The target is an amphibian 5-hydroxyisourate hydrolase, an enzyme of uric acid breakdown, and the binder is a nanobody (VHH) of 115 residues.

Target sequence: MSIGHQQLIQQHLQGTTESNQGMSEGSVNQLTTHVLNIAEGIPAKGLTMTLLRHDSTQGKWVQMSRSVTNEDGRCPGLLRGEALCAGTYQLRFDTGDYWKQMHKETFYPYVEIVFTITDLKQKYHVPLLLSPFSYTTYRGS

Starting nanobody: QLQLVESGGGLVQAGGSMRLSCAASRNVDFLLAGWHRQAPGKQRELVAKIFLGTPNYADSVKGRFTISRDNTKNTVYLQMNSLKVEDTAVYYCAAYSSKEDEFYWGQGTQVTVSS

The two are predicted to dock like this:
């Protein structure tokens, strides 16, 4: 599928120059996560998570996307095709609901991981290794 | 592409012992490695794991099964003693590499415990 000389997704789409540039430079999966269920030793499928960015002028968290992990425990397209911007972000994982579906109690009704991105030329990977009474995260690429 | 290859399965009489091996095709540091099993008509279940170097076991196999790892051979073992008919299942090796951010499954090996 291509822009301009080939077929557009829709025949009437009018792409902007900024849209095309952003897709070619900043549309790659620069911010990703991966959720593993350590208690069962499998990827965590069906876990709802929310990506938020801090709006420093308002002092508020602004929701950027809400996703559910797939069979591999991943959320493809977390940025919804938007270019990554510098700032402070939060990933909020609805871990309580996840464990409830599995008929397990947990100490964590949800997990929030807050981090800051400044270098826009890097990829950022923020996984969650989840158990009912413990979790681990780290920054990967 | 990294591959996990199980071996050591087969037929064994109840009360017997068997050791399963899971060899990784290259040297990768796994944060999580373990064994799952799926008996006929049942869901796949975790049997034993090593997470951050610490082994853990399902209640049904505690005291009978031992998971271990030989880093020089890139191999994870499951020593199964005092086998019961209900241990009959296909056993799958699984592992997660944080460096590669990939979860790997083996193809499975059949263990059949006869009475």
């Amino acid at each position: 599928m291509s822009i301009g000389h080939q077929q557009l997704i829709q025949q009437h789409l009018q792409g902007t120059t900024e849209s095309n540039q952003g897709m070619s430079e900043g549309s790659v999966n620069q911010l990703t996560t991966h959720v593993l269920n350590i208690a069962e030793g499998i990827p965590a499928k069906g876990l709802t998570m929310t990506l938020l960015r801090h709006d420093s002028t308002q002092g508020k968290w602004v929701q950027m996307s809400r996703s559910v992990t797939n069979e591999d425990g991943r959320c493809p397209g977390l940025l919804r095709g938007e270019a990554l911007c510098a700032g402070t972000y939060q990933l909020r994982f609805d871990t309580g609901d996840y464990w409830k579906q599995m008929h397990k109690e947990t100490f964590y009704p949800y997990v929030e991981i807050v981090f800051t991105i400044t270098d826009l030329k890097q990829k950022y990977h923020v996984p969650l290794l989840l158990s009912p009474f413990s979790y681990t995260t780290y920054r990967g690429s | 592409q990294l591959q996990l290859v199980e071996s050591g399965g087969g037929l064994v009489q109840a009360g017997g012992s068997m050791r399963l091996s899971c060899a990784a095709s290259r040297n990768v540091d796994f944060l999580l490695a373990g064994w799952h099993r799926q008996a006929p008509g049942k869901q796949r279940e975790l049997v034993a794991k090593i997470f951050l170097g610490t082994p853990n076991y399902a209640d049904s196999v505690k005291g009978r099964f031992t998971i271990s790892r030989d880093n020089t051979k890139n191999t994870v073992y499951l020593q199964m003693n005092s086998l019961k008919v209900e241990d009959t299942a296909v056993y799958y090796c699984a592992a997660y590499s944080s460096k590669e951010d990939e979860f790997y499954w083996g193809q499975g090996t059949q263990v059949t415990v006869s009475s």

Residues are numbered sequentially along each chain, not by an antibody scheme. The target site combines the strand residues H34, L36, G41, I42, P43, L129, T136 and Y138 with the loop residues I38, A39, E40, R74 and H125. The nanobody meets this mix of nonpolar and polar groups with its three complementarity-determining regions (CDRs) and part of its framework. All structures and binding effects described here are computed, not measured. Each mutant is made from and compared with the current lead, initially the starting nanobody.

## Mutant 1: L32->Q

L32->Q, in CDR1, is predicted to weaken binding greatly. The leucine rests against target G41, whereas the mutant cannot be placed reliably. Glycine leaves a flat surface, and covering it with a polar amide may cost hydration without supplying a hydrogen-bond partner. L32 stays.

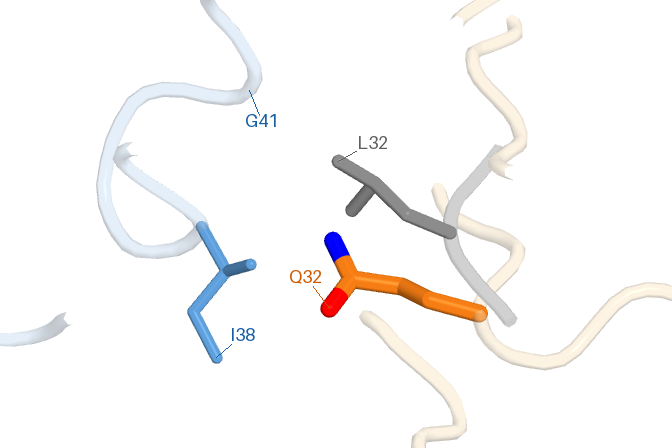
L32->Q near target I38 and G41, with the old side chain gray, the new one orange and target residues blue. The close-ups each come from a single predicted structure, whose polar contacts are dashed; the description keeps to bonds found in a majority of the models.

## Mutant 2: F103->Y

With F103->Y in CDR3, predicted affinity is lower. Phenylalanine lies across target G41, I42 and P43, and tyrosine trades that packing for a hydrogen bond to the G41 backbone. Binder L32 and W105 also lose their contacts with target G41 and I42, respectively. Accommodating the hydroxyl seems to disturb the whole patch, and F103 is kept.

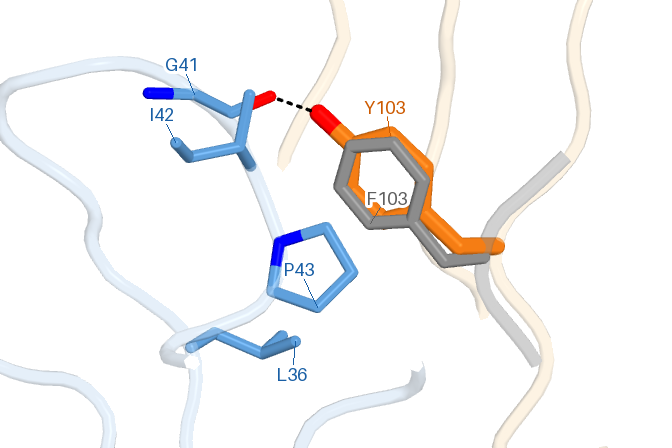
F103->Y beside target L36, G41, I42 and P43.

## Mutant 3: Y96->I and S98->I

The CDR3 pair Y96->I and S98->I gives a much lower predicted affinity and is dropped. In the current lead, Y96 touches target H34 and L36 and hydrogen-bonds to target Y138, which binder S98 also contacts. The mutant has no dependable bound model, and this pair alone cannot show which mutation is responsible.

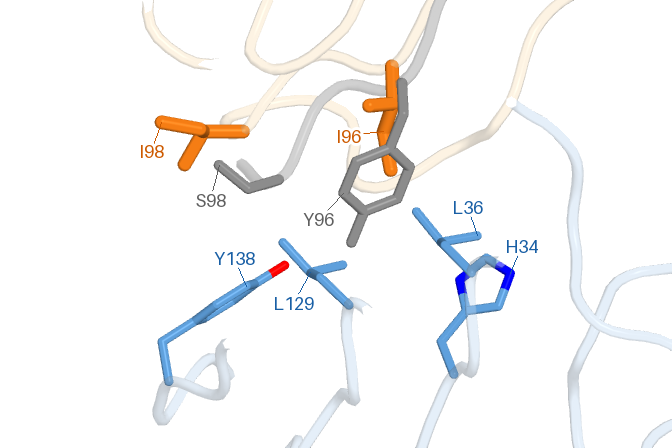
Y96->I and S98->I laid onto the current lead's pose, with target H34, L36, L129 and Y138.

## Mutant 4: D101->F

D101->F, in CDR3, leaves predicted affinity about the same. The aspartate sits against target H34 and H125, hydrogen-bonds to both and forms a salt bridge with target R74. Phenylalanine retains a backbone hydrogen bond to R74 and leans on target H125 and G140. Its packing may offset the lost polar bonds, but the current lead keeps D101.

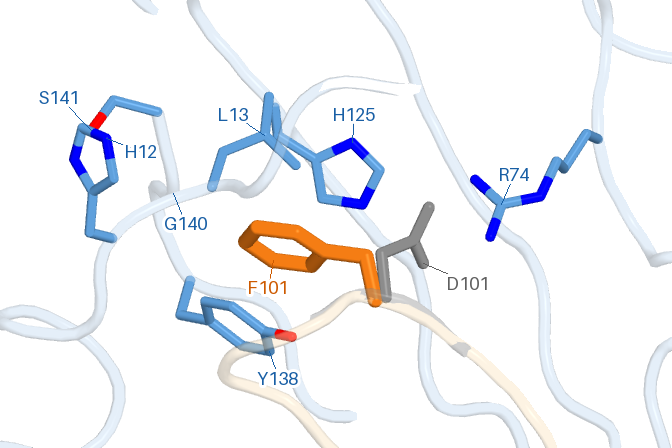
D101->F with the old binder laid onto the new pose, near target R74, H125, Y138 and G140.

## Mutant 5: Y96->I

On its own, Y96->I is predicted to weaken binding sharply, so this mutation could by itself account for the loss in mutant 3. No reliable complex emerges. Isoleucine is short and branches near the backbone, so it probably cannot fill the ring's place against target H34 and L36. It is not retained.

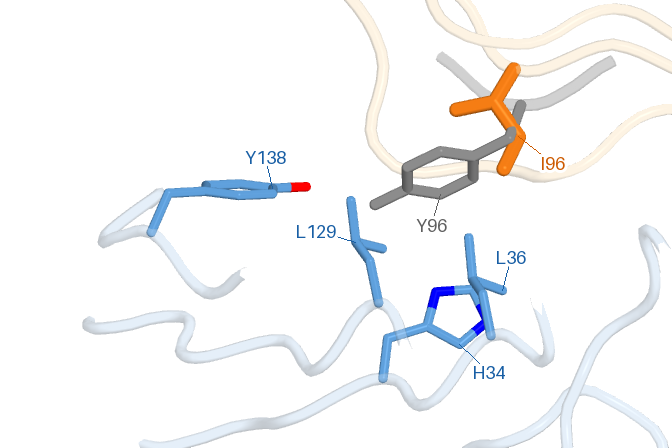
Y96->I laid onto the current lead's pose, among target H34, L36, L129 and Y138.

## Mutant 6: Y96->L

For Y96->L, predicted affinity is far lower, and the current lead stands. The mutant's placement against target H34 and L36 is uncertain. Since leucine branches farther out than isoleucine, the shared problem is more plausibly the missing flat aromatic ring.

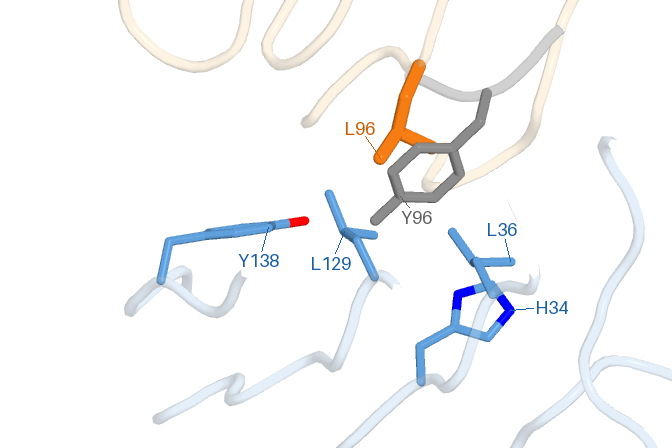
Y96->L with target H34, L36, L129 and Y138.

## Mutant 7: Y96->F

Y96->F is predicted to strengthen binding, and this mutant becomes the current lead. Phenylalanine stays against target L36 but gives up the H34 contact and the hydrogen bond to Y138. Together, the variants at this position suggest that the ring matters and the hydroxyl is dispensable. A partly buried hydroxyl can cost more in lost hydration than its hydrogen bond repays.

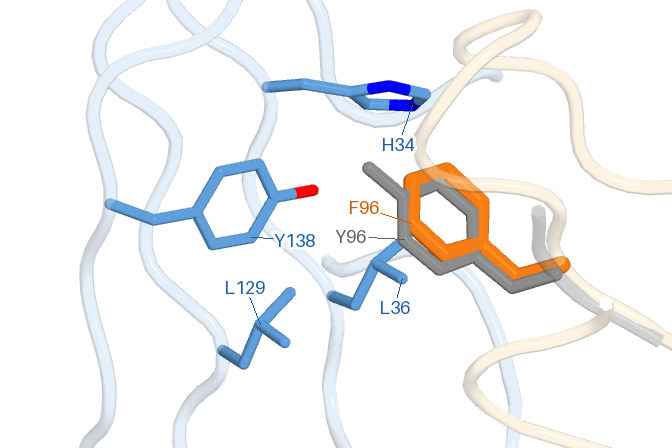
Y96->F amid target H34, L36, L129 and Y138.

## Mutant 8: F103->S

F103->S lowers predicted affinity by a wide margin and is set aside. Where the ring covers target G41, I42 and P43, serine only grazes target L36. Binder L32 moves from target G41 to I38, while in the framework H36 loses its hydrogen bond to the G41 backbone and W105 parts from I42. The ring appears to support its neighbours' contacts as well as its own.

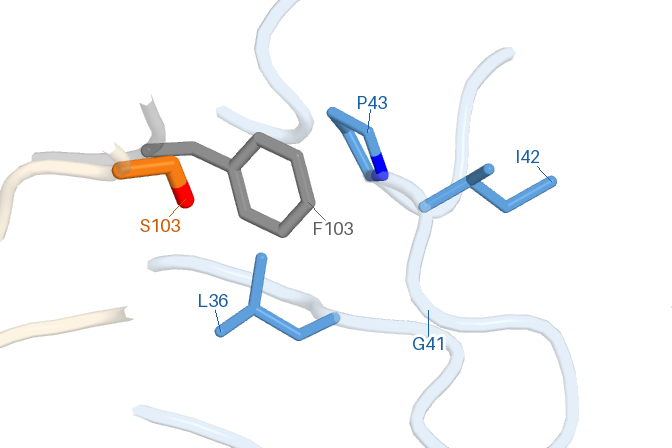
F103->S next to target L36, G41, I42 and P43.

## Mutant 9: L31->A

With L31->A in CDR1, predicted affinity is higher, and the mutation is carried forward. Leucine touches target Y138, whereas alanine has no persistent target contact. The contacts do not explain the gain, although a smaller residue might let the loops settle more comfortably.

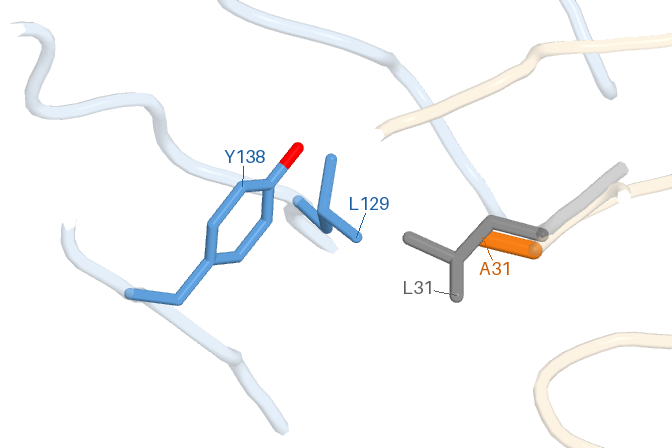
L31->A near target L129 and Y138.

## Mutant 10: D101->F

D101->F, now made alongside A31 and F96, is predicted to weaken binding greatly. Phenylalanine keeps the backbone bond to target R74 and contacts target H125, Y138, G140 and S141, while the backbone of binder S98 gains a hydrogen bond to Y138. These additions apparently fail to replace the aspartate's salt bridge and histidine hydrogen bonds, and D101 stays. Mutant 4 loses the same bonds at little cost, so the effect seems to depend on the surrounding sequence.

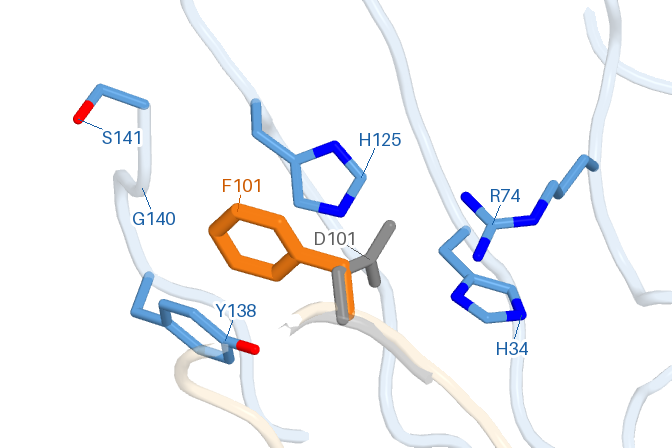
D101->F with target H34, R74, H125, Y138, G140 and S141.

## Mutant 11: K99->L and F103->S

Combining K99->L and F103->S in CDR3 makes predicted affinity much lower, and neither is kept. K99 has no lasting target contact, while F103 now spans target L36, G41, I42 and P43. The mutant yields no trustworthy complex. Given mutant 8, loss of the ring is the likely cause, and the effect of K99->L remains unknown.

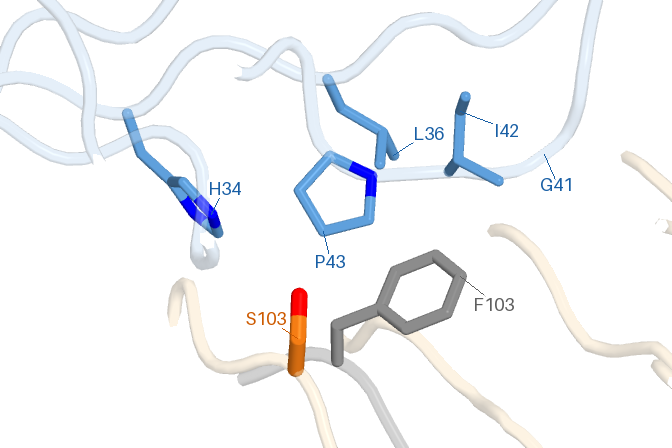
F103->S with target H34, L36, G41, I42 and P43.

## Mutant 12: F51->L

The CDR2 mutation F51->L is predicted to weaken binding severely and is discarded. Phenylalanine bridges target I38 and L129, but the leucine mutant's binding mode is unresolved. Although also hydrophobic, leucine may lack the reach and flat face needed to cover both.

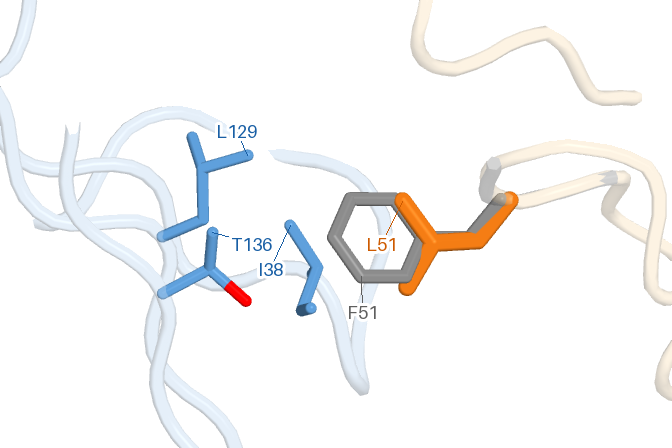
F51->L beside target I38, L129 and T136.

## Mutant 13: F51->Y and S98->M

Together, F51->Y in CDR2 and S98->M in CDR3 are predicted to strengthen binding, and both enter the current lead. Tyrosine preserves the ring's contacts with target I38 and L129. Methionine keeps serine's contact with target Y138 and also reaches L129. This added nonpolar packing is a plausible explanation, but neither mutation is tested alone.

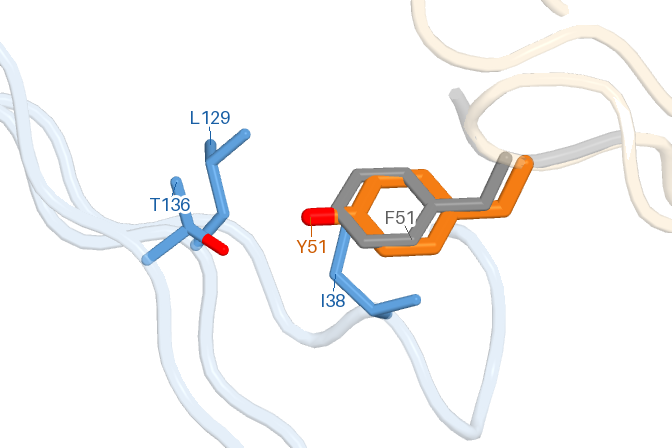
F51->Y beside target I38, L129 and T136.

## Mutant 14: E102->Q

After E102->Q in CDR3, predicted affinity is essentially unchanged. Glutamate forms a salt bridge with target R74, which the neutral glutamine merely brushes. That bridge may add little because binder D101 already pairs with the same arginine. The current lead retains E102.

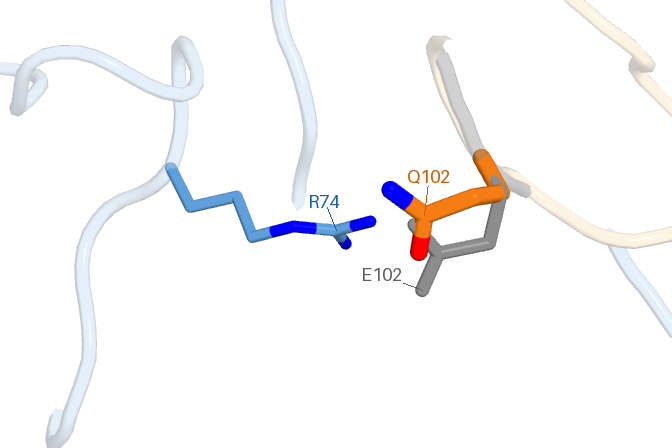
E102->Q near target R74.

## Mutant 15: M98->V and E102->W

M98->V with E102->W, both in CDR3, gives a lower predicted affinity, and the pair is not adopted. Valine holds target Y138 but exchanges L129 for L13, and tryptophan lies against target R74 in place of the salt bridge. The nanobody shifts, bringing its D29 and A31 against target H12, with a hydrogen bond from D29, while its F96 loses a contact with L129. Poorer coverage of L129 may outweigh the new contacts, though the two mutations' effects cannot be separated.

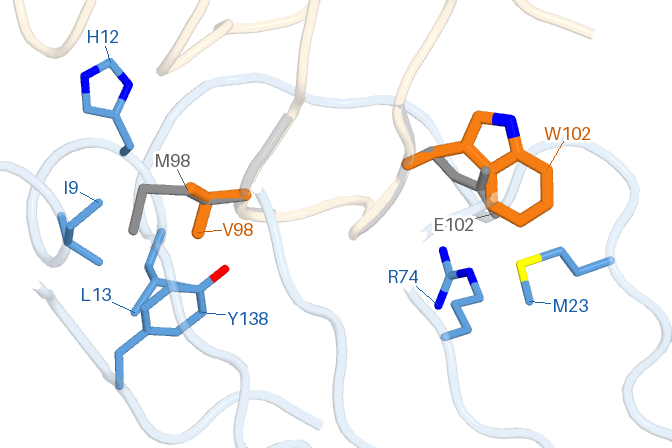
M98->V and E102->W with the old binder laid onto the new pose, near target H12, L13, R74 and Y138.

## The preferred design and its interface

Mutant 13 ranks highest overall. It carries L31->A, F51->Y, Y96->F and S98->M, its complex is modelled with confidence, and its predicted affinity is far higher than that of the starting nanobody.

Final nanobody: QLQLVESGGGLVQAGGSMRLSCAASRNVDFALAGWHRQAPGKQRELVAKIYLGTPNYADSVKGRFTISRDNTKNTVYLQMNSLKVEDTAVYYCAAFSMKEDEFYWGQGTQVTVSS

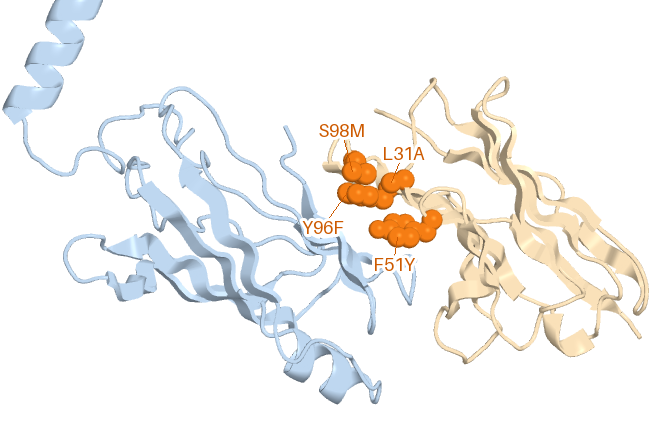
The whole final complex, with the target pale blue, the binder pale orange and side chains that differ from the start as orange spheres.

The predictions favor aromatic binder residues over the target's nonpolar surface: F103 across L36, G41, I42 and P43, F96 against L36 and L129, and a ring at position 51 over I38 and L129. Tyrosine at 51 is favored in combination with methionine at 98, which reaches target L129 and Y138. In CDR1, the preference is for leucine at 32 and a small alanine at 31. Binder H36, L46, K49 and W105 also contact the target, but alternatives to them are untested.

At the polar part of the site, the predictions support aspartate at binder position 101, facing target H34, R74 and H125, while the charge at 102 appears optional. They argue against aliphatic replacements for the rings at 51 and 96, a hydroxyl on the ring at 96 or 103, serine at 103 and glutamine at 32. Phenylalanine at 101 is also best avoided once A31 and F96 are present.